Editing a minibinder against Symbiodinium ENY2

A lone tryptophan sat in the middle of the site on Symbiodinium ENY2, a transcription and mRNA export factor, among helices bearing both nonpolar and charged side chains.

Target sequence: MADASAARRVMEQNMLDMKLEETGEREQLKQYIISHLNECGWREELKKQCVEFIQNRGVEKVTLEDMINDIAPKGRASLPEKLKVEVFNRLRTFAEKQGMQH

Starting minibinder, 69 residues: MSRYEEILASSGSRREAARELERLRREGKLSLSEAIDLAVEIPAAFIFYDDPDGGRSFSSFYYERREEQ

Here is the predicted structure of the unmutated complex.
């Protein structure tokens, strides 16, 4: 039961991802998100946090992987809820247009 | 095509891309300012269609959030 439910969910996710790629909607969503985050100052705030991370640890002790691992949860935590709602609504509308059900 | 985009296109994962960028930085081929820009760009890409190694995508975000409602 749980394995069959998990397999169905993976299939549904793969189908949605395929349709997003085929139609170019994935790239449009990506550009929408990037533009919004640039406009609201999210990117600049994270750059400041990167500088702080480096200053606290020492530039010689920090790799890009270290910075990315530190910054990713901070970026996720600071996402505007309005952006999350808008992205979710665009995905829902897209799935409906593609004839997909829950 | 930028150096970042070339590395992403040839890498199997974003983690592998990050390691290649670090190699370039250690070799003096990538400035600290460029490294910071890239460190922010990678998390931005991760938020919704992020790390392929982690299995996250726009679809996983969609279905997870729909179930929360």
């Amino acid at each position: 039961m749980a394995d069959a439910s998990a397999a169905r969910r993976v299939m549904e996710q793969n189908m949605l991802d395929m349709k997003l790629e085929e139609t170019g909607e994935r790239e449009q969503l990506k550009q929408y998100i990037i533009s919004h985050l640039n406009e609201c100052g999210w990117r600049e705030e994270l750059k400041k946090q990167c500088v702080e991370f480096i200053q606290n640890r020492g530039v010689e002790k920090v790799t890009l992987e270290d910075m990315i691992n530190d910054i990713a949860p901070k970026g996720r935590a600071s996402l505007p809820e309005k952006l999350k709602v808008e992205v979710f609504n665009r995905l829902r509308t897209f799935a409906e247009k593609q004839g997909m059900q829950h | 095509m930028s150096r970042y985009e070339e590395i992403l296109a040839s890498s199997g994962s974003r983690r592998e891309a990050a390691r290649e960028l670090e190699r370039l930085r250690r070799e003096g081929k990538l400035s600290l300012s460029e490294a910071i820009d890239l460190a922010v760009e990678i998390p931005a890409a991760f938020i919704f269609y992020d790390d392929p190694d982690g299995g996250r995508s726009f679809s996983s975000f969609y279905y997870e959030r729909r179930e929360e409602q």

All structures and effects on binding described here came from computational prediction, not from laboratory tests. In each round a script edited the parent, meaning the best design so far. Residues not marked as the target's belong to the binder.

In round 1, binding with F46V was predicted to hold, and the parent stayed. F46, in helix 3, had only grazed target R76, and valine made no lasting contact, so the ring probably contributed little.

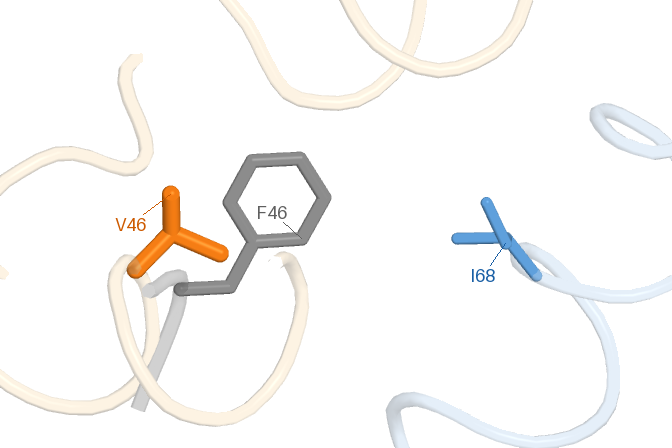
F46V near target I68, with the old side chain gray, the new one orange and target residues blue. Each close-up shows one of several predicted models, with close polar atoms joined by dashes; some don't hold up in repeat predictions, and the text doesn't count them.

Round 2 made V40L+S59A, which left the modelled complex about as strong as before and was not kept. In helix 3, L40 still lay against target L46 and K47, trading target R43 for C50. In helix 4, A59 lost serine's hydrogen bonds to target Q13 and D17 but kept its backbone bond to the latter, suggesting that the hydroxyl was dispensable.

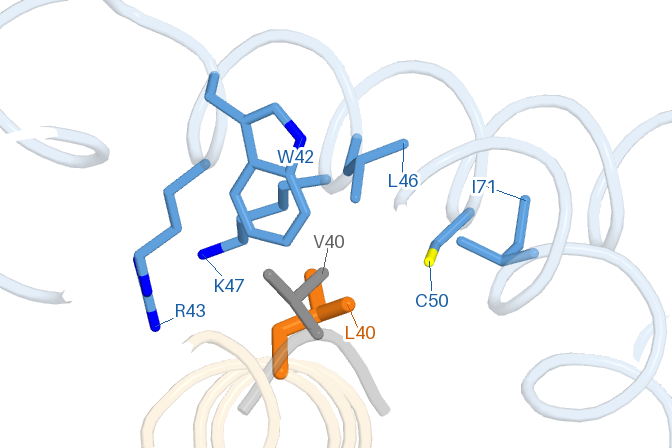
V40L among target R43, L46, K47 and C50.

With I42A+S59R in round 3, the parent was matched as a predicted binder and remained in place. A42, in helix 3, lost touch with target I68, while R59 exchanged hydrogen bonds for a salt bridge to target D17. The effects may have been small or may have cancelled.

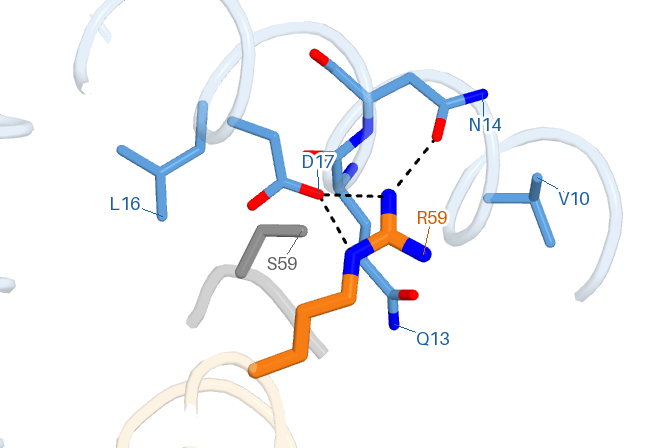
S59R beside target Q13, L16 and D17.

In round 4, predicted binding with P43N improved, giving a new parent. The proline in helix 3 had rested on target I71 and A72. Asparagine stayed against target A72 and hydrogen-bonded to the backbone of target I68. That bond, which proline cannot donate, plausibly helped, as might removing a proline from a helix.

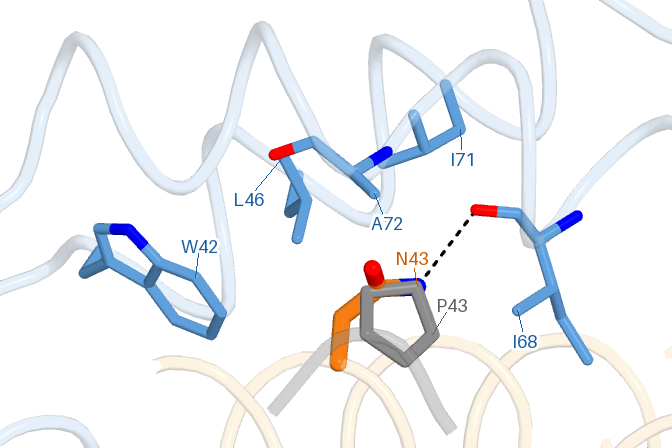
P43N among target W42, I68, I71 and A72.

After F58Y in round 5, the complex was predicted to be about as stable, and the parent stayed. Either ring reached from helix 4 to target R26, L29, I33 and L91. Tyrosine added a hydrogen bond to the backbone of target K30 but lost target V87, apparently an even trade.

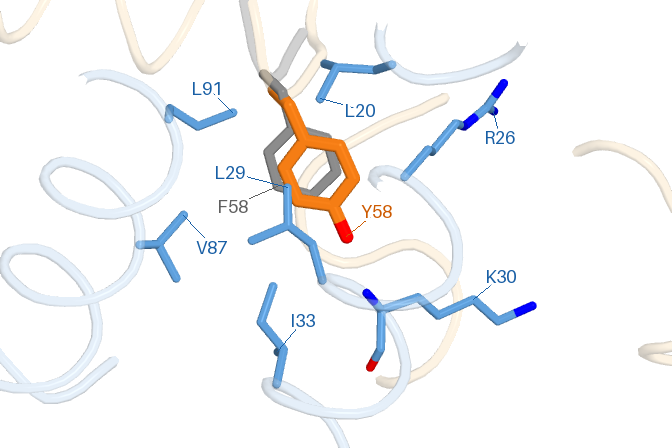
F58Y among target R26, L29, K30, I33 and L91.

With A45Q+Y63Q in round 6, the parent was outperformed in predicted binding, and both edits were kept. Position 45, in helix 3, shifted its contact from target K30 to I34. In helix 4, Y63 had leaned on target E12 and Q13, whereas glutamine hydrogen-bonded to the former and still touched the latter. Neither edit was tested alone.

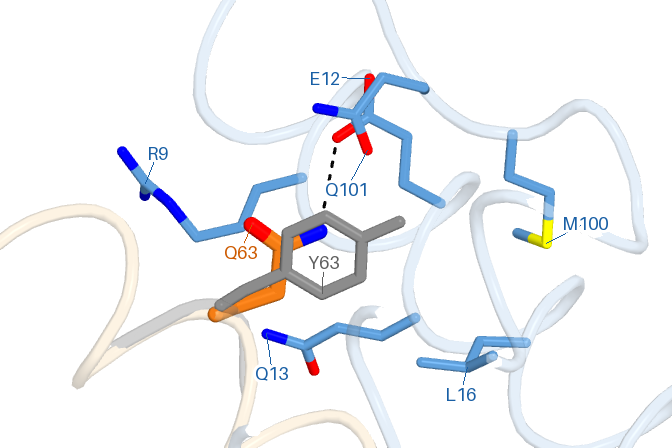
Y63Q beside target R9, E12, Q13 and L16.

In round 7, computed binding with F58L+Q63F improved, and this became the parent. The smaller L58 kept target L29 and L91 but gave up target R26, I33 and V87. F63 lost glutamine's hydrogen bond and spread across target R9, E12, Q13 and L16. Covering the leucine and the carbon stems of those polar residues may have helped, though the credit could not be divided.

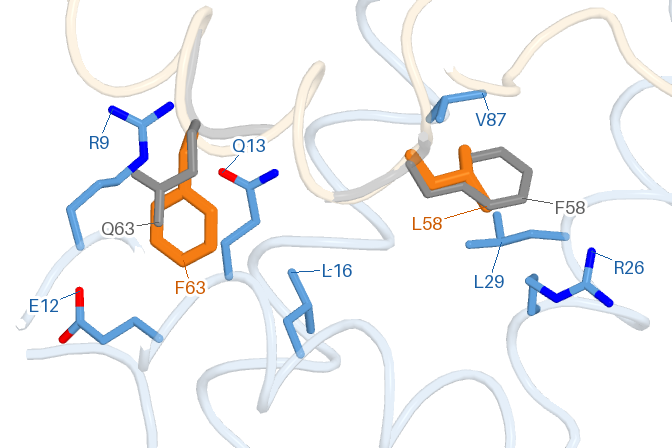
F58L+Q63F with target R9, E12, Q13, L16 and L29.

Owing to I47V+R66K in round 8, the modelled complex weakened, and the pair was dropped. In the loop after helix 3, V47 touched target R76 and L79 as isoleucine had. In helix 4, K66 stayed on target F88 and reached target H102 but lacked arginine's salt bridge to target E12. That loss, or a lost backbone bond between D53 and target R76, may have mattered.

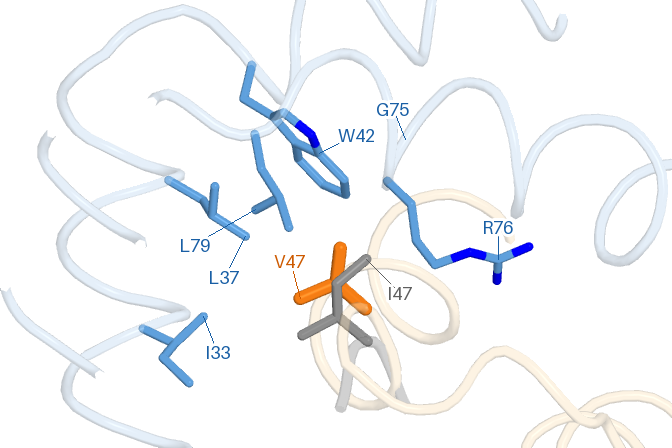
I47V near target W42, R76 and L79.

With I42T+Y49S in round 9, the parent was far surpassed as a predicted binder and was replaced. T42 touched target I68 just as isoleucine had, while S49, in the loop, gave up tyrosine's hydrogen bond to target R26. Elsewhere, D53 gained a salt bridge to target R76, and I36 reached target M67. Contacts at the edited positions did not explain so large a gain.

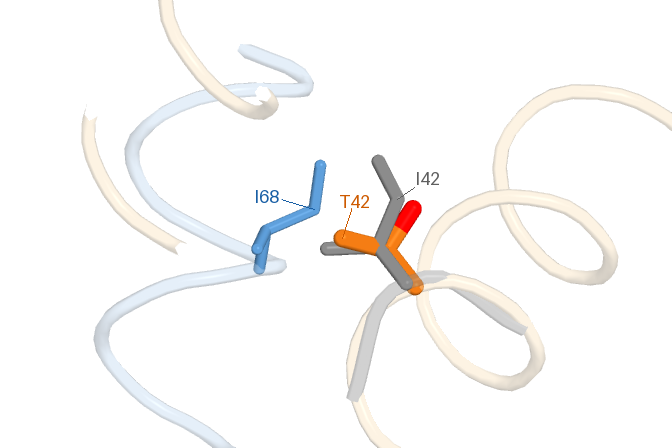
I42T beside target I68.

In round 10, predicted binding with N43F worsened sharply, so asparagine stayed. The ring reached target W42, L46 and G75 but forfeited the hydrogen bond to the backbone of target I68. Since both proline and phenylalanine fared worse than asparagine, this spot seemed to suit a compact hydrogen-bond donor.

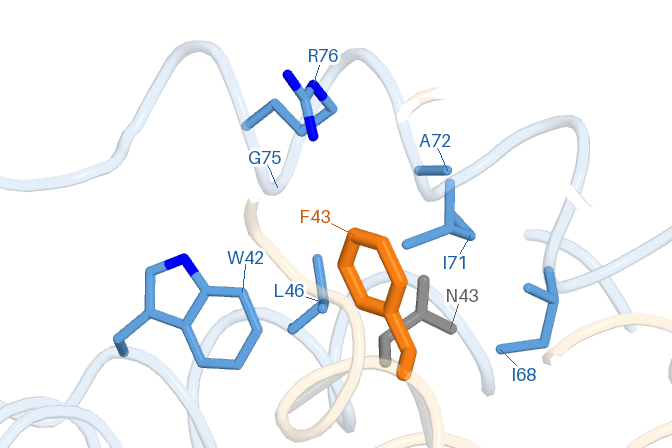
N43F among target W42, L46, I68, A72 and G75.

Owing to R14W in round 11, the computed complex weakened, and the edit was discarded. From helix 2, arginine had lain on target I68 and A72 and hydrogen-bonded to target N69. Tryptophan touched only target E65 and I68. Arginine's reach and polar tip apparently outweighed its closeness to the like charge of target R76.

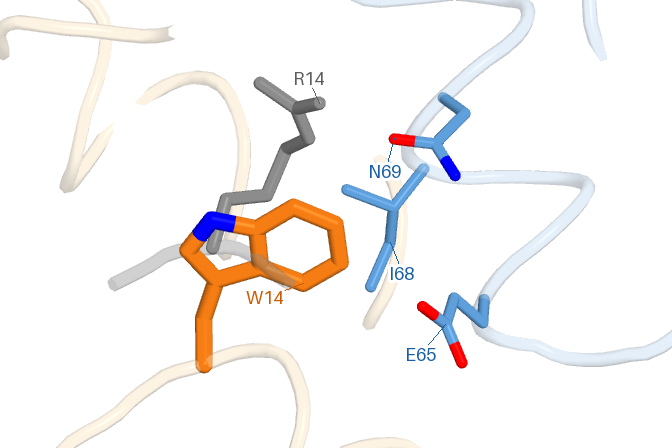
R14W near target E65, I68 and N69, with the old binder laid onto the new pose.

Against Q45E+P52F in round 12, the parent remained by far the better predicted binder. Q45 had hydrogen-bonded to target K30, which glutamate scarcely reached despite its complementary charge. In the loop, P52 had made no stable contact, and phenylalanine merely brushed target N69. The lost bond or a loop loosened without proline could have been responsible.

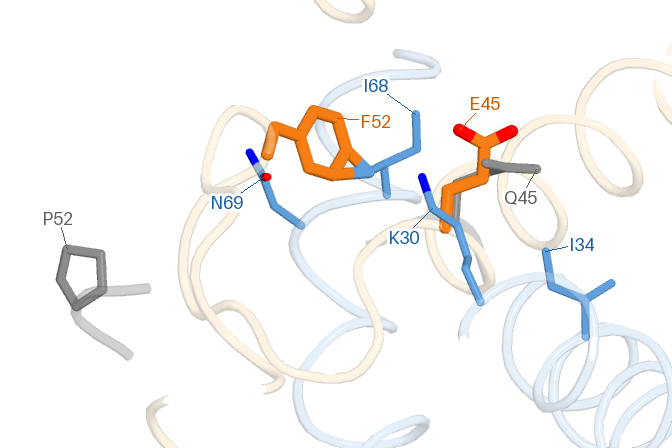
Q45E+P52F with target K30, I34, I68 and N69.

In round 13, modelled binding with R15E+D53R worsened greatly, and neither edit was kept. E15, in helix 2, lost arginine's contact with target N69. R53 lost both the salt bridge and the backbone bond to target R76, as might be expected when an attracting charge becomes a repelling one.

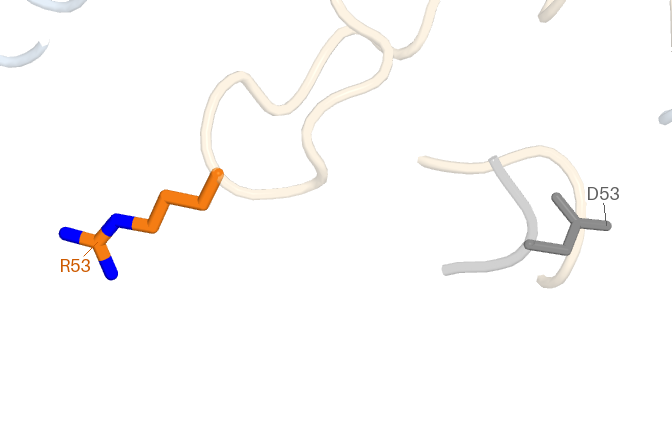
D53R with the old binder laid onto the new pose and no target residue close enough to draw.

Owing to A18V+F61H in round 14, the predicted complex weakened greatly, and the parent stayed. V18, in helix 2, touched target E65 and I68 as alanine had. H61, in helix 4, kept target K84, V87 and F88 and added a bond to the lysine's backbone. These contacts left the drop unexplained, though crowding at 18 or a polar ring on a nonpolar patch could have contributed.

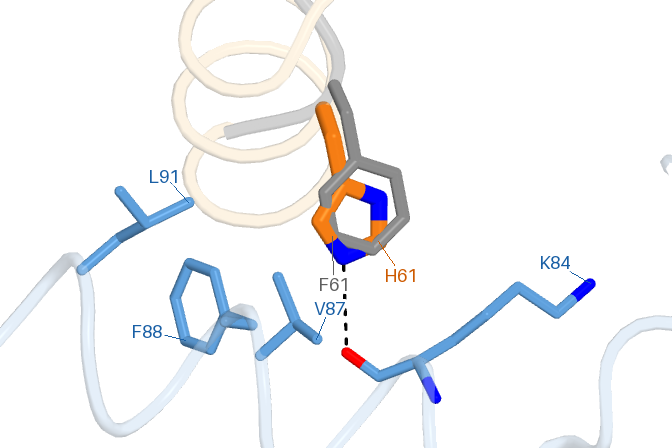
F61H among target K84, V87, F88 and L91.

Against R15E+E67G in round 15, the parent was the better predicted binder and was retained. E15 only skimmed target N69, and G67 lost the salt bridge from helix 4 to target R9. Glycine may also have frayed the helix. R15E appeared in two losing pairs but never alone, so its share was unknown.

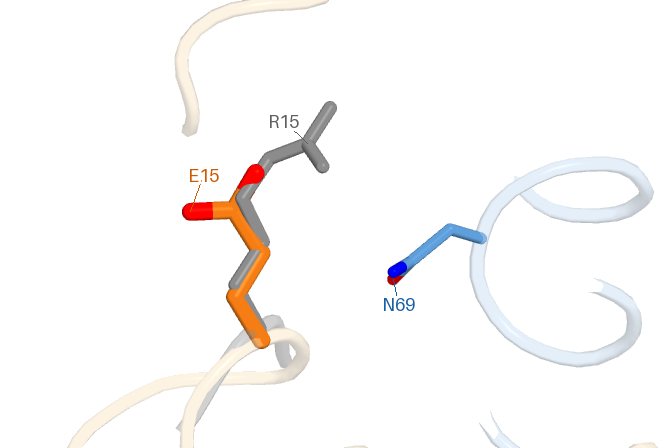
R15E beside target N69.

In round 16, predicted binding with I36L+V40L fell steeply, and the pair was rejected. In helix 3, L36 kept target C50 and M67 but traded target K47 and I54 for L64. L40 kept valine's partners. Because V40L had been tolerated in round 2, suspicion fell on I36L or on the combined leucines, although the parent had changed since then.

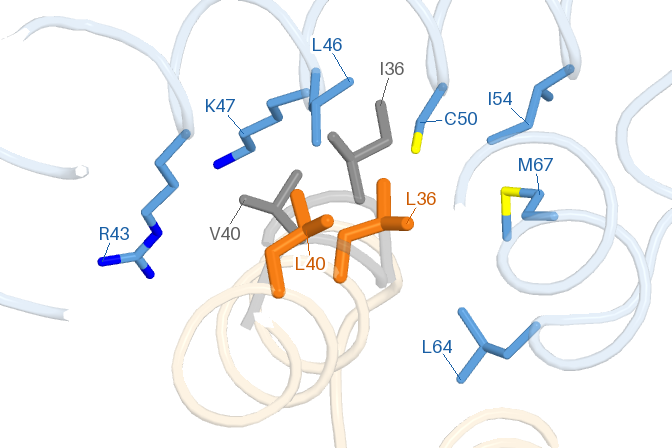
I36L+V40L among target K47, C50, I54, L64 and M67.

Owing to L58F+Y62F in round 17, the modelled complex became far weaker, and the parent stood. F58 added target L20 and R26 to leucine's contacts. F62 kept target L91 but moved from target L16, F88 and R92 to target I33, K84 and V87. This suggested that helix 4 had settled differently, through added bulk, the missing hydroxyl or both.

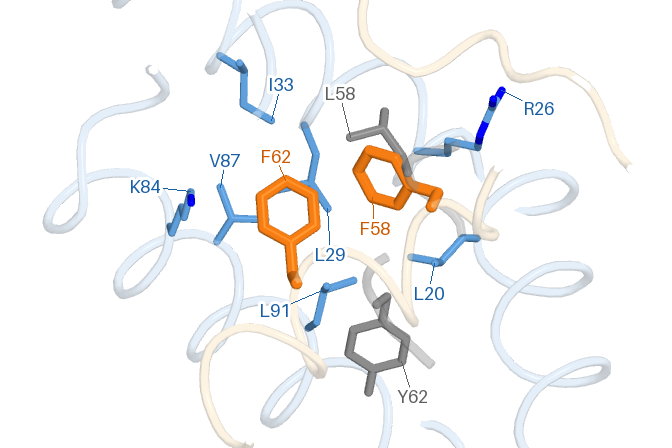
L58F+Y62F near target L20, R26, I33, V87 and L91, with the old binder laid onto the new pose.

The best design overall came from round 9. It carried I42T+P43N+A45Q+Y49S+F58L+Y63F and was predicted to bind far better than the start, with a confidently modelled interface.

Final sequence: MSRYEEILASSGSRREAARELERLRREGKLSLSEAIDLAVETNAQFIFSDDPDGGRSLSSFYFERREEQ

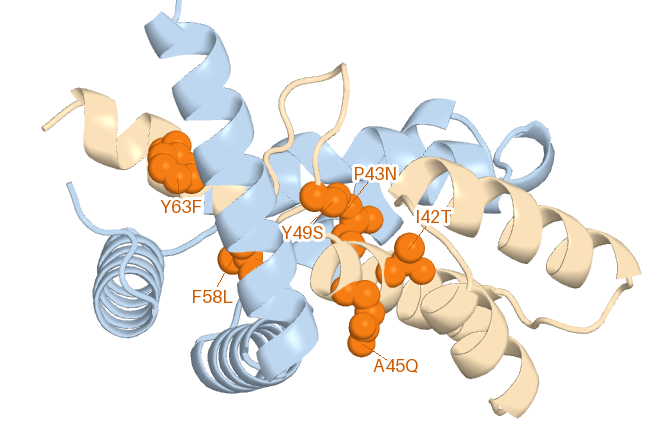
The whole final complex, with the target pale blue, the binder pale orange and side chains that differ from the start as orange spheres.

On helix 3, the predictions favored branched nonpolar I36 and V40 against the target helix running from R43 to I54, and a small amide at 43 bonding to the backbone of target I68. On helix 4 they favored L58 with aromatic F61, Y62 and F63, covering the patch around target L16, F88 and L91. Around these, the preferred design paired R14 with target N69, Q45 with target K30, D53 with target R76, R66 with target E12 and E67 with target R9. T42 and S49 were favored together for unclear reasons, while positions 46 and 59 tolerated the substitutions tried. The predictions argued against large aromatics at 14 and 43 and, from paired edits only, against breaking those polar partnerships or reshaping the packing at 36, 61 and 62.